# An antibody Fv against a Bradyrhizobium YidB family protein

A phenylalanine on a helix near the N terminus sits at the heart of this site. Around it lie more phenylalanines, several leucines and a rim of charged residues. The target is a YidB family protein from Bradyrhizobium, possibly just one domain of it. Every structure and binding effect here is computed, and none is measured.

Target: MRPFDNFGNVFIGLAGQVAASGLPELLGAALKRSSIGNLQTVVDRLSSSGFADRVFSWADNQSKPSISPGEVAEALGPENVASLADSLGVPKESALNLLADKLPTAVGEATKHGEITVHRVRAAG

Starting Fv: VH: EVQLLESGGGLVQPGGSLRLTCATSGFSFLLSVLSWVRQAPGKGLEWVSSYFMLQLKSYYADSVKGRFTISRDNSKSTLSLHMNSLRAEDSALYFCAKHIPVDIESLAIDSWGQGTLVTVSS VL: DIQMTQSPSTLSASVGDRVTITCRASQSISSYLAWYQQKPGKAPKLLIYTASTLQSGVPSRFSGSGSGTEFTLTISSLQPDDFATYYCQHSYTPLFTFGQGTKVEIK

Predicted structure:
Amino acid sequence: MRPFDNFGNVFIGLAGQVAASGLPELLGAALKRSSIGNLQTVVDRLSSSGFADRVFSWADNQSKPSISPGEVAEALGPENVASLADSLGVPKESALNLLADKLPTAVGEATKHGEITVHRVRAAG
Amino acid sequence: EVQLLESGGGLVQPGGSLRLTCATSGFSFLLSVLSWVRQAPGKGLEWVSSYFMLQLKSYYADSVKGRFTISRDNSKSTLSLHMNSLRAEDSALYFCAKHIPVDIESLAIDSWGQGTLVTVSS
Amino acid sequence: DIQMTQSPSTLSASVGDRVTITCRASQSISSYLAWYQQKPGKAPKLLIYTASTLQSGVPSRFSGSGSGTEFTLTISSLQPDDFATYYCQHSYTPLFTFGQGTKVEIK
């Protein structure tokens, strides 16, 4: 077995799809295969885990505040993170880094196209 | 616009250490494959090390294995080369290089920095 | 490791000449071969990837061919800007070795 057969096929497929079609399409497919299901579920869990203002800012396309891999992991939980990493064919750390890096743009685009819904939630405290 | 800016080169004695840093912008760092490539004065290009960001895998030329360590800092989008036990043969201009974001299996280098010079001399 | 051997090491040519450089791999690398141009004091520049695909912005006088173990870079009509050193590199394994280079000099 050549070193690249397993690694190169997964890497080239992911990198090429992100470069050509953009993160929402790749991420949507990986989420669908995972225990998470879709981007709407990610948005809902982030909103309920204390990150609602950031999610709203992304959806409103006014500012794109960052979110850390650790904050994404907190919202999704370990089972969902493991399932997503498996569907992407990458280590858990890479899946979290990719999601944290790309979520602000992906949520903005998906909201613009009507693919997800984000409601402003007034903070309790 | 892709930018790669190397720093950290200098004069060092044999057996010494240096840390090279490549500051990057204009592309998706977390989806990239990045390399260090060196060129001794008047000599050809020599691949040194690569980092595959999605797979968190590093690879090294035999000539530097055990002495050099490649690493990254995702928050700063920087790649580093930690060089230990330096030898005269390690003297070179060190380039940071970005591989093409390939649909299938190319992994050619499509962008290069200007390089940072390392001189190992007593 | 896969060794890449270029020939010739140096060639002298005049403006307008057809120039051919070859690169031979020590084992099959399919089509995972790139060609680079480097001028003194400058970083290398990608010319061709995947053996025959021309990089954006590279003049059409450059072409590449080959697969397996033998590859060729051709400059159909040498221009003053083409006097440089050319390198091949494989990407078949993650050990991305270069050929030793071919210097194209003015005759």

Antibody residues are marked HC (heavy chain) or LC (light chain) and numbered sequentially along each chain; unmarked residues are the target's. Each design is built on and compared with the best so far, called the reference.

## Design 1

Which way would binding move with proline in place of HC Leu107, isoleucine in place of LC Ser91 and arginine in place of LC Tyr92? Downward, the prediction says.

In the reference, HC Leu107 in CDR-H3 rests against Phe4. In CDR-L3, LC Ser91 grazes Phe4 and LC Tyr92 lies against Arg2. The variant has no reliable pose. Proline may distort its loop, and arginine may repel Arg2.

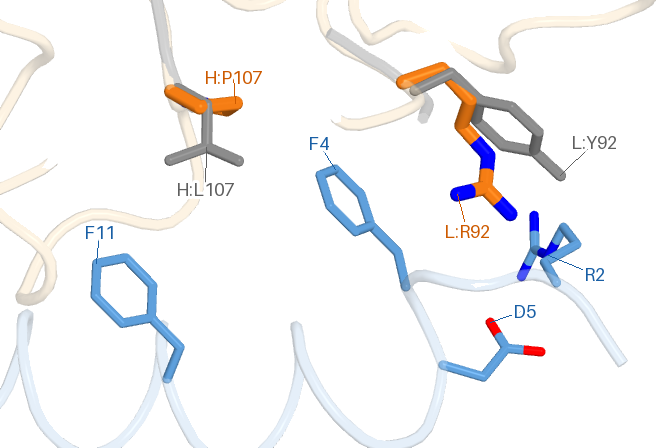
LC Tyr92 to arginine and HC Leu107 to proline, overlaid on the reference pose near Arg2, Phe4 and Phe11, with old side chains gray, new ones orange and target residues blue. Throughout, dashed lines are the polar contacts of just the one model drawn; the description keeps to bonds found in a majority of the models.

## Design 2

With glutamate in place of HC Met53 and tyrosine in place of HC Glu105, would binding suffer? Yes, it is predicted to.

HC Met53 in CDR-H2 only brushes Ser94, while HC Glu105 in CDR-H3 leans on Ile12. The variant cannot be placed confidently, so contacts cannot explain the loss.

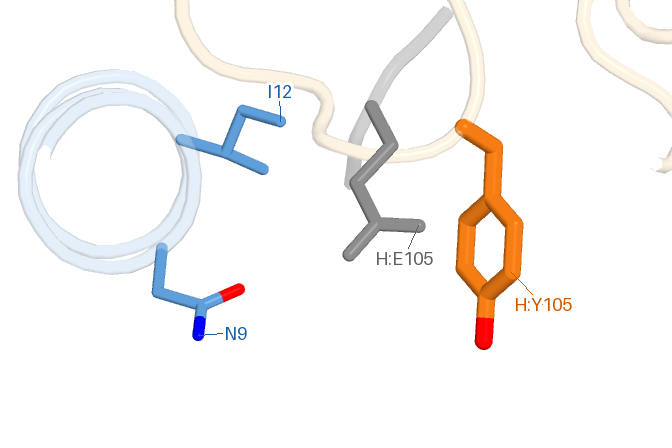
HC Glu105 to tyrosine, overlaid on the reference pose beside Asn9 and Ile12.

## Design 3

What is the likely effect of methionine in place of HC Phe52 and asparagine in place of HC Leu56? A predicted loss in binding.

These CDR-H2 residues meet Phe4 and the Pro91/Glu93 patch, respectively. No dependable pose emerges, but giving up an aromatic ring and a nonpolar side chain plausibly weakens the packing.

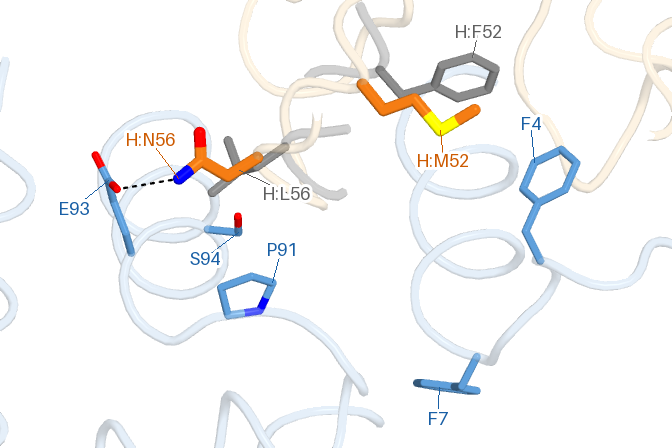
HC Leu56 to asparagine and HC Phe52 to methionine, with Phe4, Pro91 and Glu93.

## Design 4

Is affinity expected to rise with isoleucine in place of HC Leu31, tyrosine in place of HC Gln55 and serine in place of HC Asp103? Yes, an increase is expected.

HC Gln55 in CDR-H2 packs only against Phe7. Tyrosine adds Val10, Phe11 and Val90, and hydrogen-bonds to the backbone of Val10 and Phe11. Position 31 in CDR-H1 loosens its hold on Val18 and brushes Leu98; position 103 in CDR-H3 trades a faint contact with Gly16 for faint ones with Ala15 and Ala19. The ring looks the likeliest contributor, though it is not tested alone. All three substitutions carry forward.

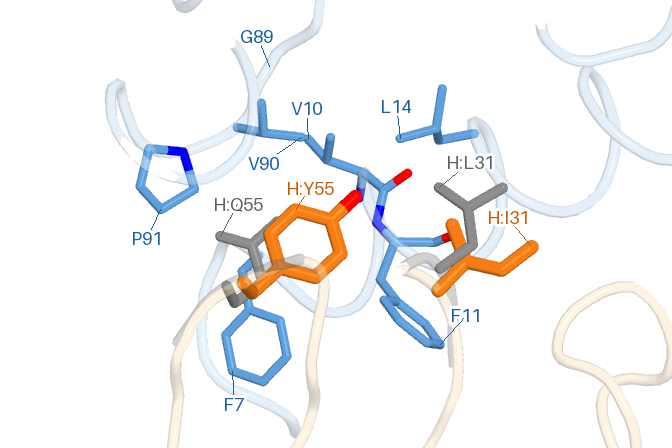
HC Gln55 to tyrosine and HC Leu31 to isoleucine, with Phe7, Val10, Phe11 and Val90.

## Design 5

Is isoleucine in place of both HC Tyr55 and HC Lys57 likely to do harm? No, the model finds it beneficial.

HC Ile55 gives up the tyrosine's hydrogen bonds and valine contacts, and sits against Phe7, Gly8 and Phe11. HC Ile57 keeps Phe7 but forfeits the lysine's salt bridge to Asp5.

The pose also shifts. HC Leu30 in CDR-H1 leaves Asn97 for Leu23 and Thr105 and gains a backbone hydrogen bond with Lys102, while HC Phe52 loses Phe11 and HC Leu54 loses Leu14. The new seating may outweigh the lost bonds. This becomes the reference.

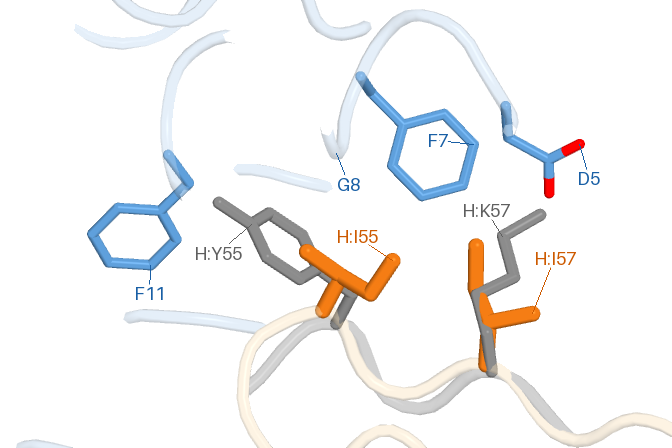
HC Tyr55 and HC Lys57 to isoleucine, with the old binder overlaid on the new pose near Asp5, Phe7 and Phe11.

## Design 6

Where does a design with methionine in place of HC Leu54 stand? Ahead of the reference in predicted binding.

Leucine at this CDR-H2 position reaches Phe11 and Leu26. Methionine keeps both and adds Leu23, Leu98 and Lys102, probably because its longer, flexible chain fills the space between helices better. HC Val102 gains Phe11 and Ala15, while HC Ile55 lets go of Gly8. The methionine is kept.

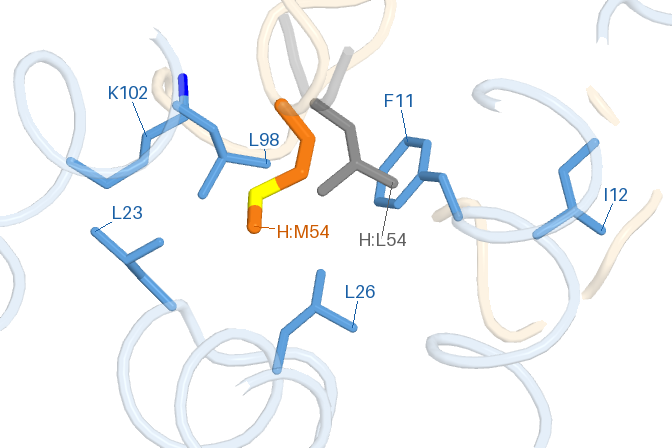
HC Leu54 to methionine, among Phe11, Leu23, Leu26, Leu98 and Lys102.

## Design 7

In what direction would glycine in place of LC Ser91 and lysine in place of LC Tyr92 move binding? Sharply downward, by prediction.

LC Ser91 now makes a backbone hydrogen bond with Arg2, and LC Tyr92 covers Arg2 and Pro3. The variant's pose is uncertain. Glycine may loosen the loop, and lysine, like arginine earlier, would put positive charge beside Arg2.

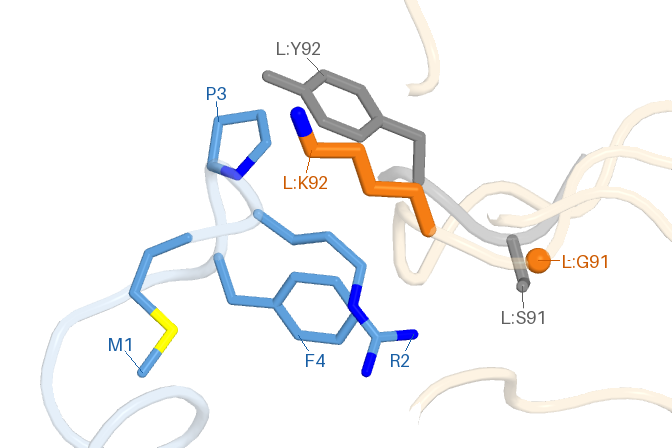
LC Tyr92 to lysine and LC Ser91 to glycine, overlaid on the reference pose by Arg2 and Pro3.

## Design 8

Would binding suffer with asparagine in place of HC Leu30 and proline in place of HC Glu105? Yes, a large loss is predicted.

HC Leu30 nestles against Leu23, Lys102 and Thr105. HC Glu105 touches Ile12 and forms a backbone hydrogen bond with Arg2. Without a trustworthy pose, we can only infer that asparagine is too polar or proline too restrictive.

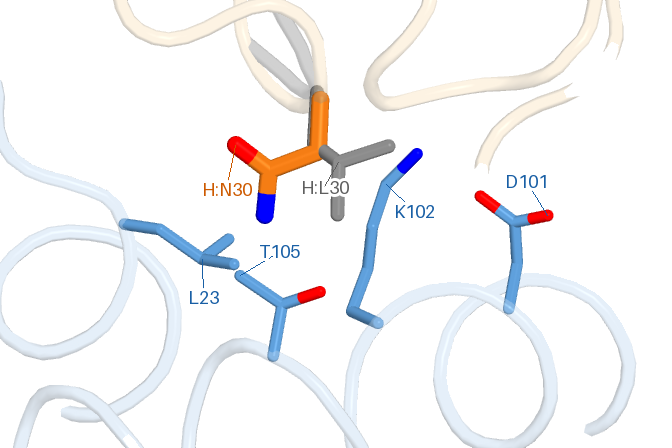
HC Leu30 to asparagine, overlaid on the reference pose near Leu23, Lys102 and Thr105.

## Design 9

What should we expect from valine in place of HC Phe52? Likely a loss in modelled binding.

In the current reference, the ring touches both Phe4 and Phe11; valine reaches only Phe7. Neighbours slip too: HC Met54 loses Leu23, HC Ile55 loses Phe11 and HC Ile57 loses Phe7. The ring seems to help seat the whole CDR-H2 loop.

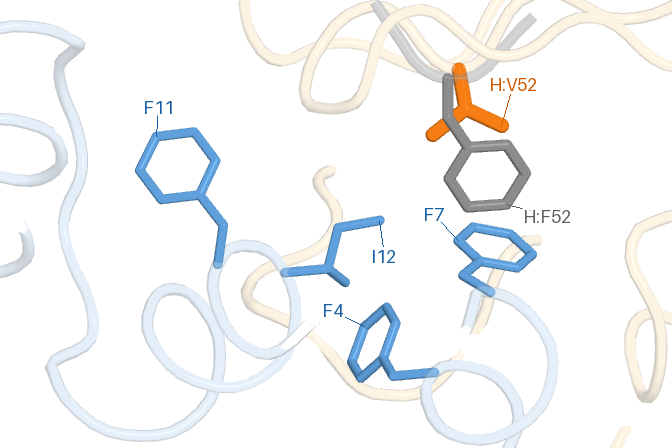
HC Phe52 to valine, with Phe4, Phe7 and Phe11.

## Design 10

Should affinity increase with aspartate in place of HC Leu30, isoleucine in place of HC Met54 and threonine in place of HC Ser103? No; a steep decrease is expected.

HC Asp30 keeps the Lys102 backbone bond and adds a hydrogen bond to Thr105, but no longer packs against Leu23 or Lys102. HC Ile54 retains only Phe11 and Leu26, and position 103 moves from Ala15 to Ala19 and Ala20. The new bond apparently cannot repay the lost nonpolar contact.

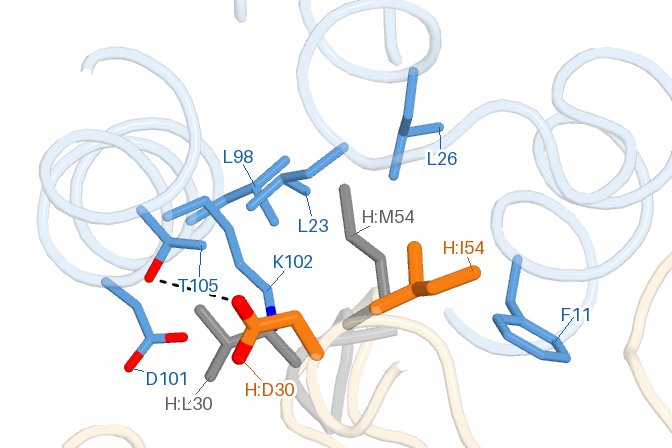
HC Met54 to isoleucine and HC Leu30 to aspartate, with Phe11, Leu23, Leu26 and Thr105.

## Design 11

Are tyrosine in place of HC Ile31, phenylalanine in place of LC Tyr32 and isoleucine in place of LC Tyr92 likely to be harmful? Yes, severely so in the prediction.

HC Ile31 now fits against Gly22, Leu23 and Leu26, where a ring may be too bulky. Both LC tyrosines, in CDR-L1 and CDR-L3, flank Arg2. With no credible pose, the blame cannot be divided.

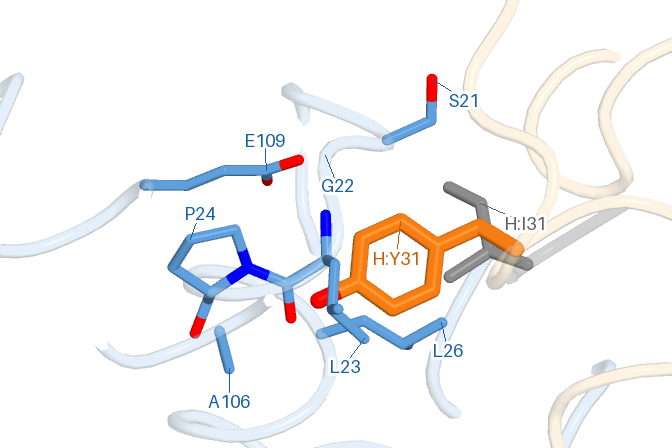
HC Ile31 to tyrosine, overlaid on the reference pose near Gly22, Leu23 and Leu26.

## Design 12

Where do tyrosine in place of HC Leu30 and tryptophan in place of HC Phe52 leave predicted binding? Far behind the reference.

HC Tyr30 hydrogen-bonds to Thr105 but loses the leucine's packing and backbone bond. HC Trp52 keeps Phe4 and exchanges Phe11 for Ile12. HC Met54 also loses Leu98, and HC Ile57 loses Phe7, suggesting that the added bulk unseats neighbours.

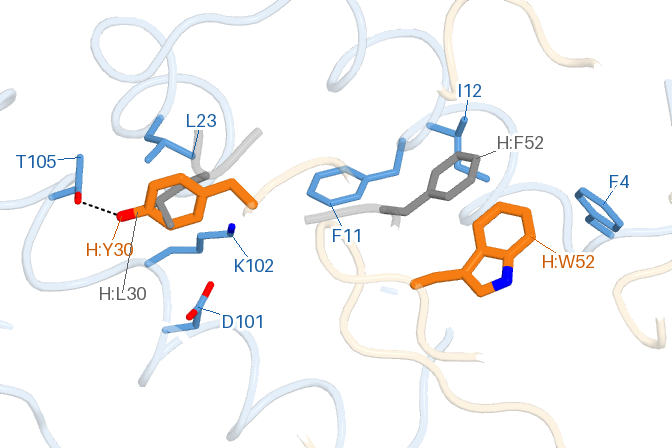
HC Leu30 to tyrosine and HC Phe52 to tryptophan, with Phe4, Phe11, Ile12 and Thr105.

## Design 13

Which way does binding go with asparagine in place of HC Leu30 and leucine in place of HC Met54? A long way down, as modelled.

Both reference residues contact Leu23 and Lys102, and the variant has no convincing pose. Leucine at HC 54 was tolerated earlier, so suspicion falls mainly on the asparagine, shared with design 8.

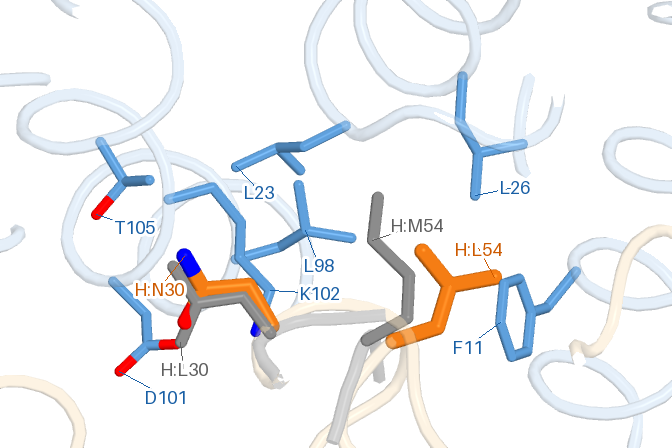
HC Met54 to leucine and HC Leu30 to asparagine, overlaid on the reference pose near Leu23, Leu98 and Lys102.

## Design 14

Would binding suffer with just isoleucine in place of HC Leu30? Yes, it is predicted to suffer greatly.

Isoleucine keeps Leu23, Lys102, Thr105 and the backbone bond, so its own contacts do not explain the drop. However, HC Met54 loses Leu98 and Lys102, and HC Val102 loses Phe11. Branching nearer the backbone may disturb the surrounding fit.

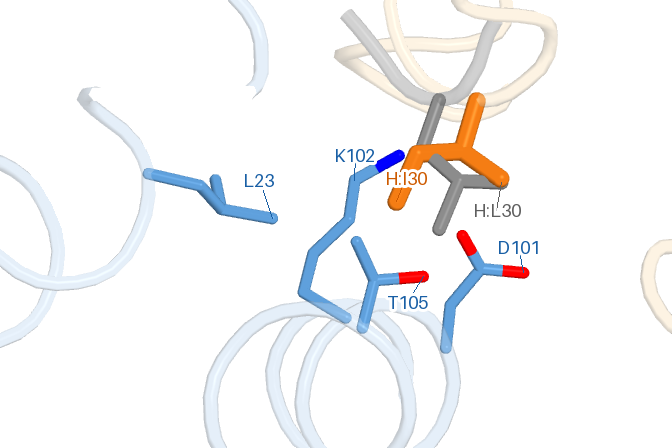
HC Leu30 to isoleucine, beside Leu23, Lys102 and Thr105.

## What the target wants

Design 6 is the best overall, with a confidently modelled interface and predicted binding far better than the start. It carries HC Ile31, Met54, Ile55, Ile57 and Ser103.

Final Fv: VH: EVQLLESGGGLVQPGGSLRLTCATSGFSFLISVLSWVRQAPGKGLEWVSSYFMMILISYYADSVKGRFTISRDNSKSTLSLHMNSLRAEDSALYFCAKHIPVSIESLAIDSWGQGTLVTVSS VL: DIQMTQSPSTLSASVGDRVTITCRASQSISSYLAWYQQKPGKAPKLLIYTASTLQSGVPSRFSGSGSGTEFTLTISSLQPDDFATYYCQHSYTPLFTFGQGTKVEIK

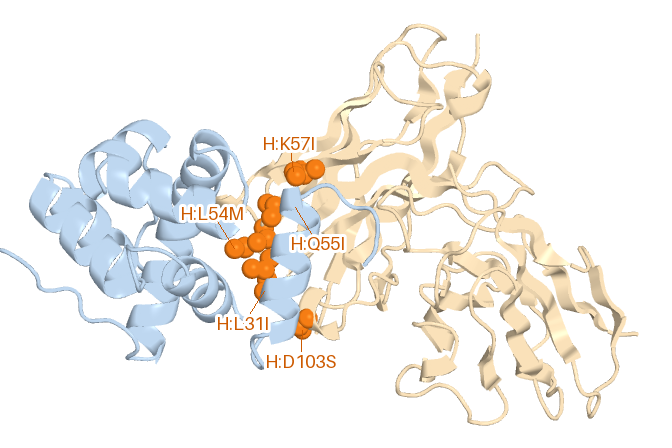
The whole final complex, target pale blue and binder pale orange, with side chains that differ from the start as orange spheres.

The predictions favor closely fitted nonpolar side chains around Phe11 and Leu23. Single substitutions support leucine at HC 30, phenylalanine at HC 52 and methionine at HC 54. Isoleucines at HC 31, 55 and 57 extend the packing, though each arrived with other changes.

At the rim, the favored design keeps both LC tyrosines against Arg2, HC Leu107 on Phe4, and a salt bridge from framework HC Arg72 to Asp101. The predictions discourage polar, aromatic or beta-branched residues at HC 30, and shrinking HC 52 or HC 54. On combined substitutions alone, they also warn against tryptophan at HC 52, proline at HC 105 or 107, and positive charge at LC 92.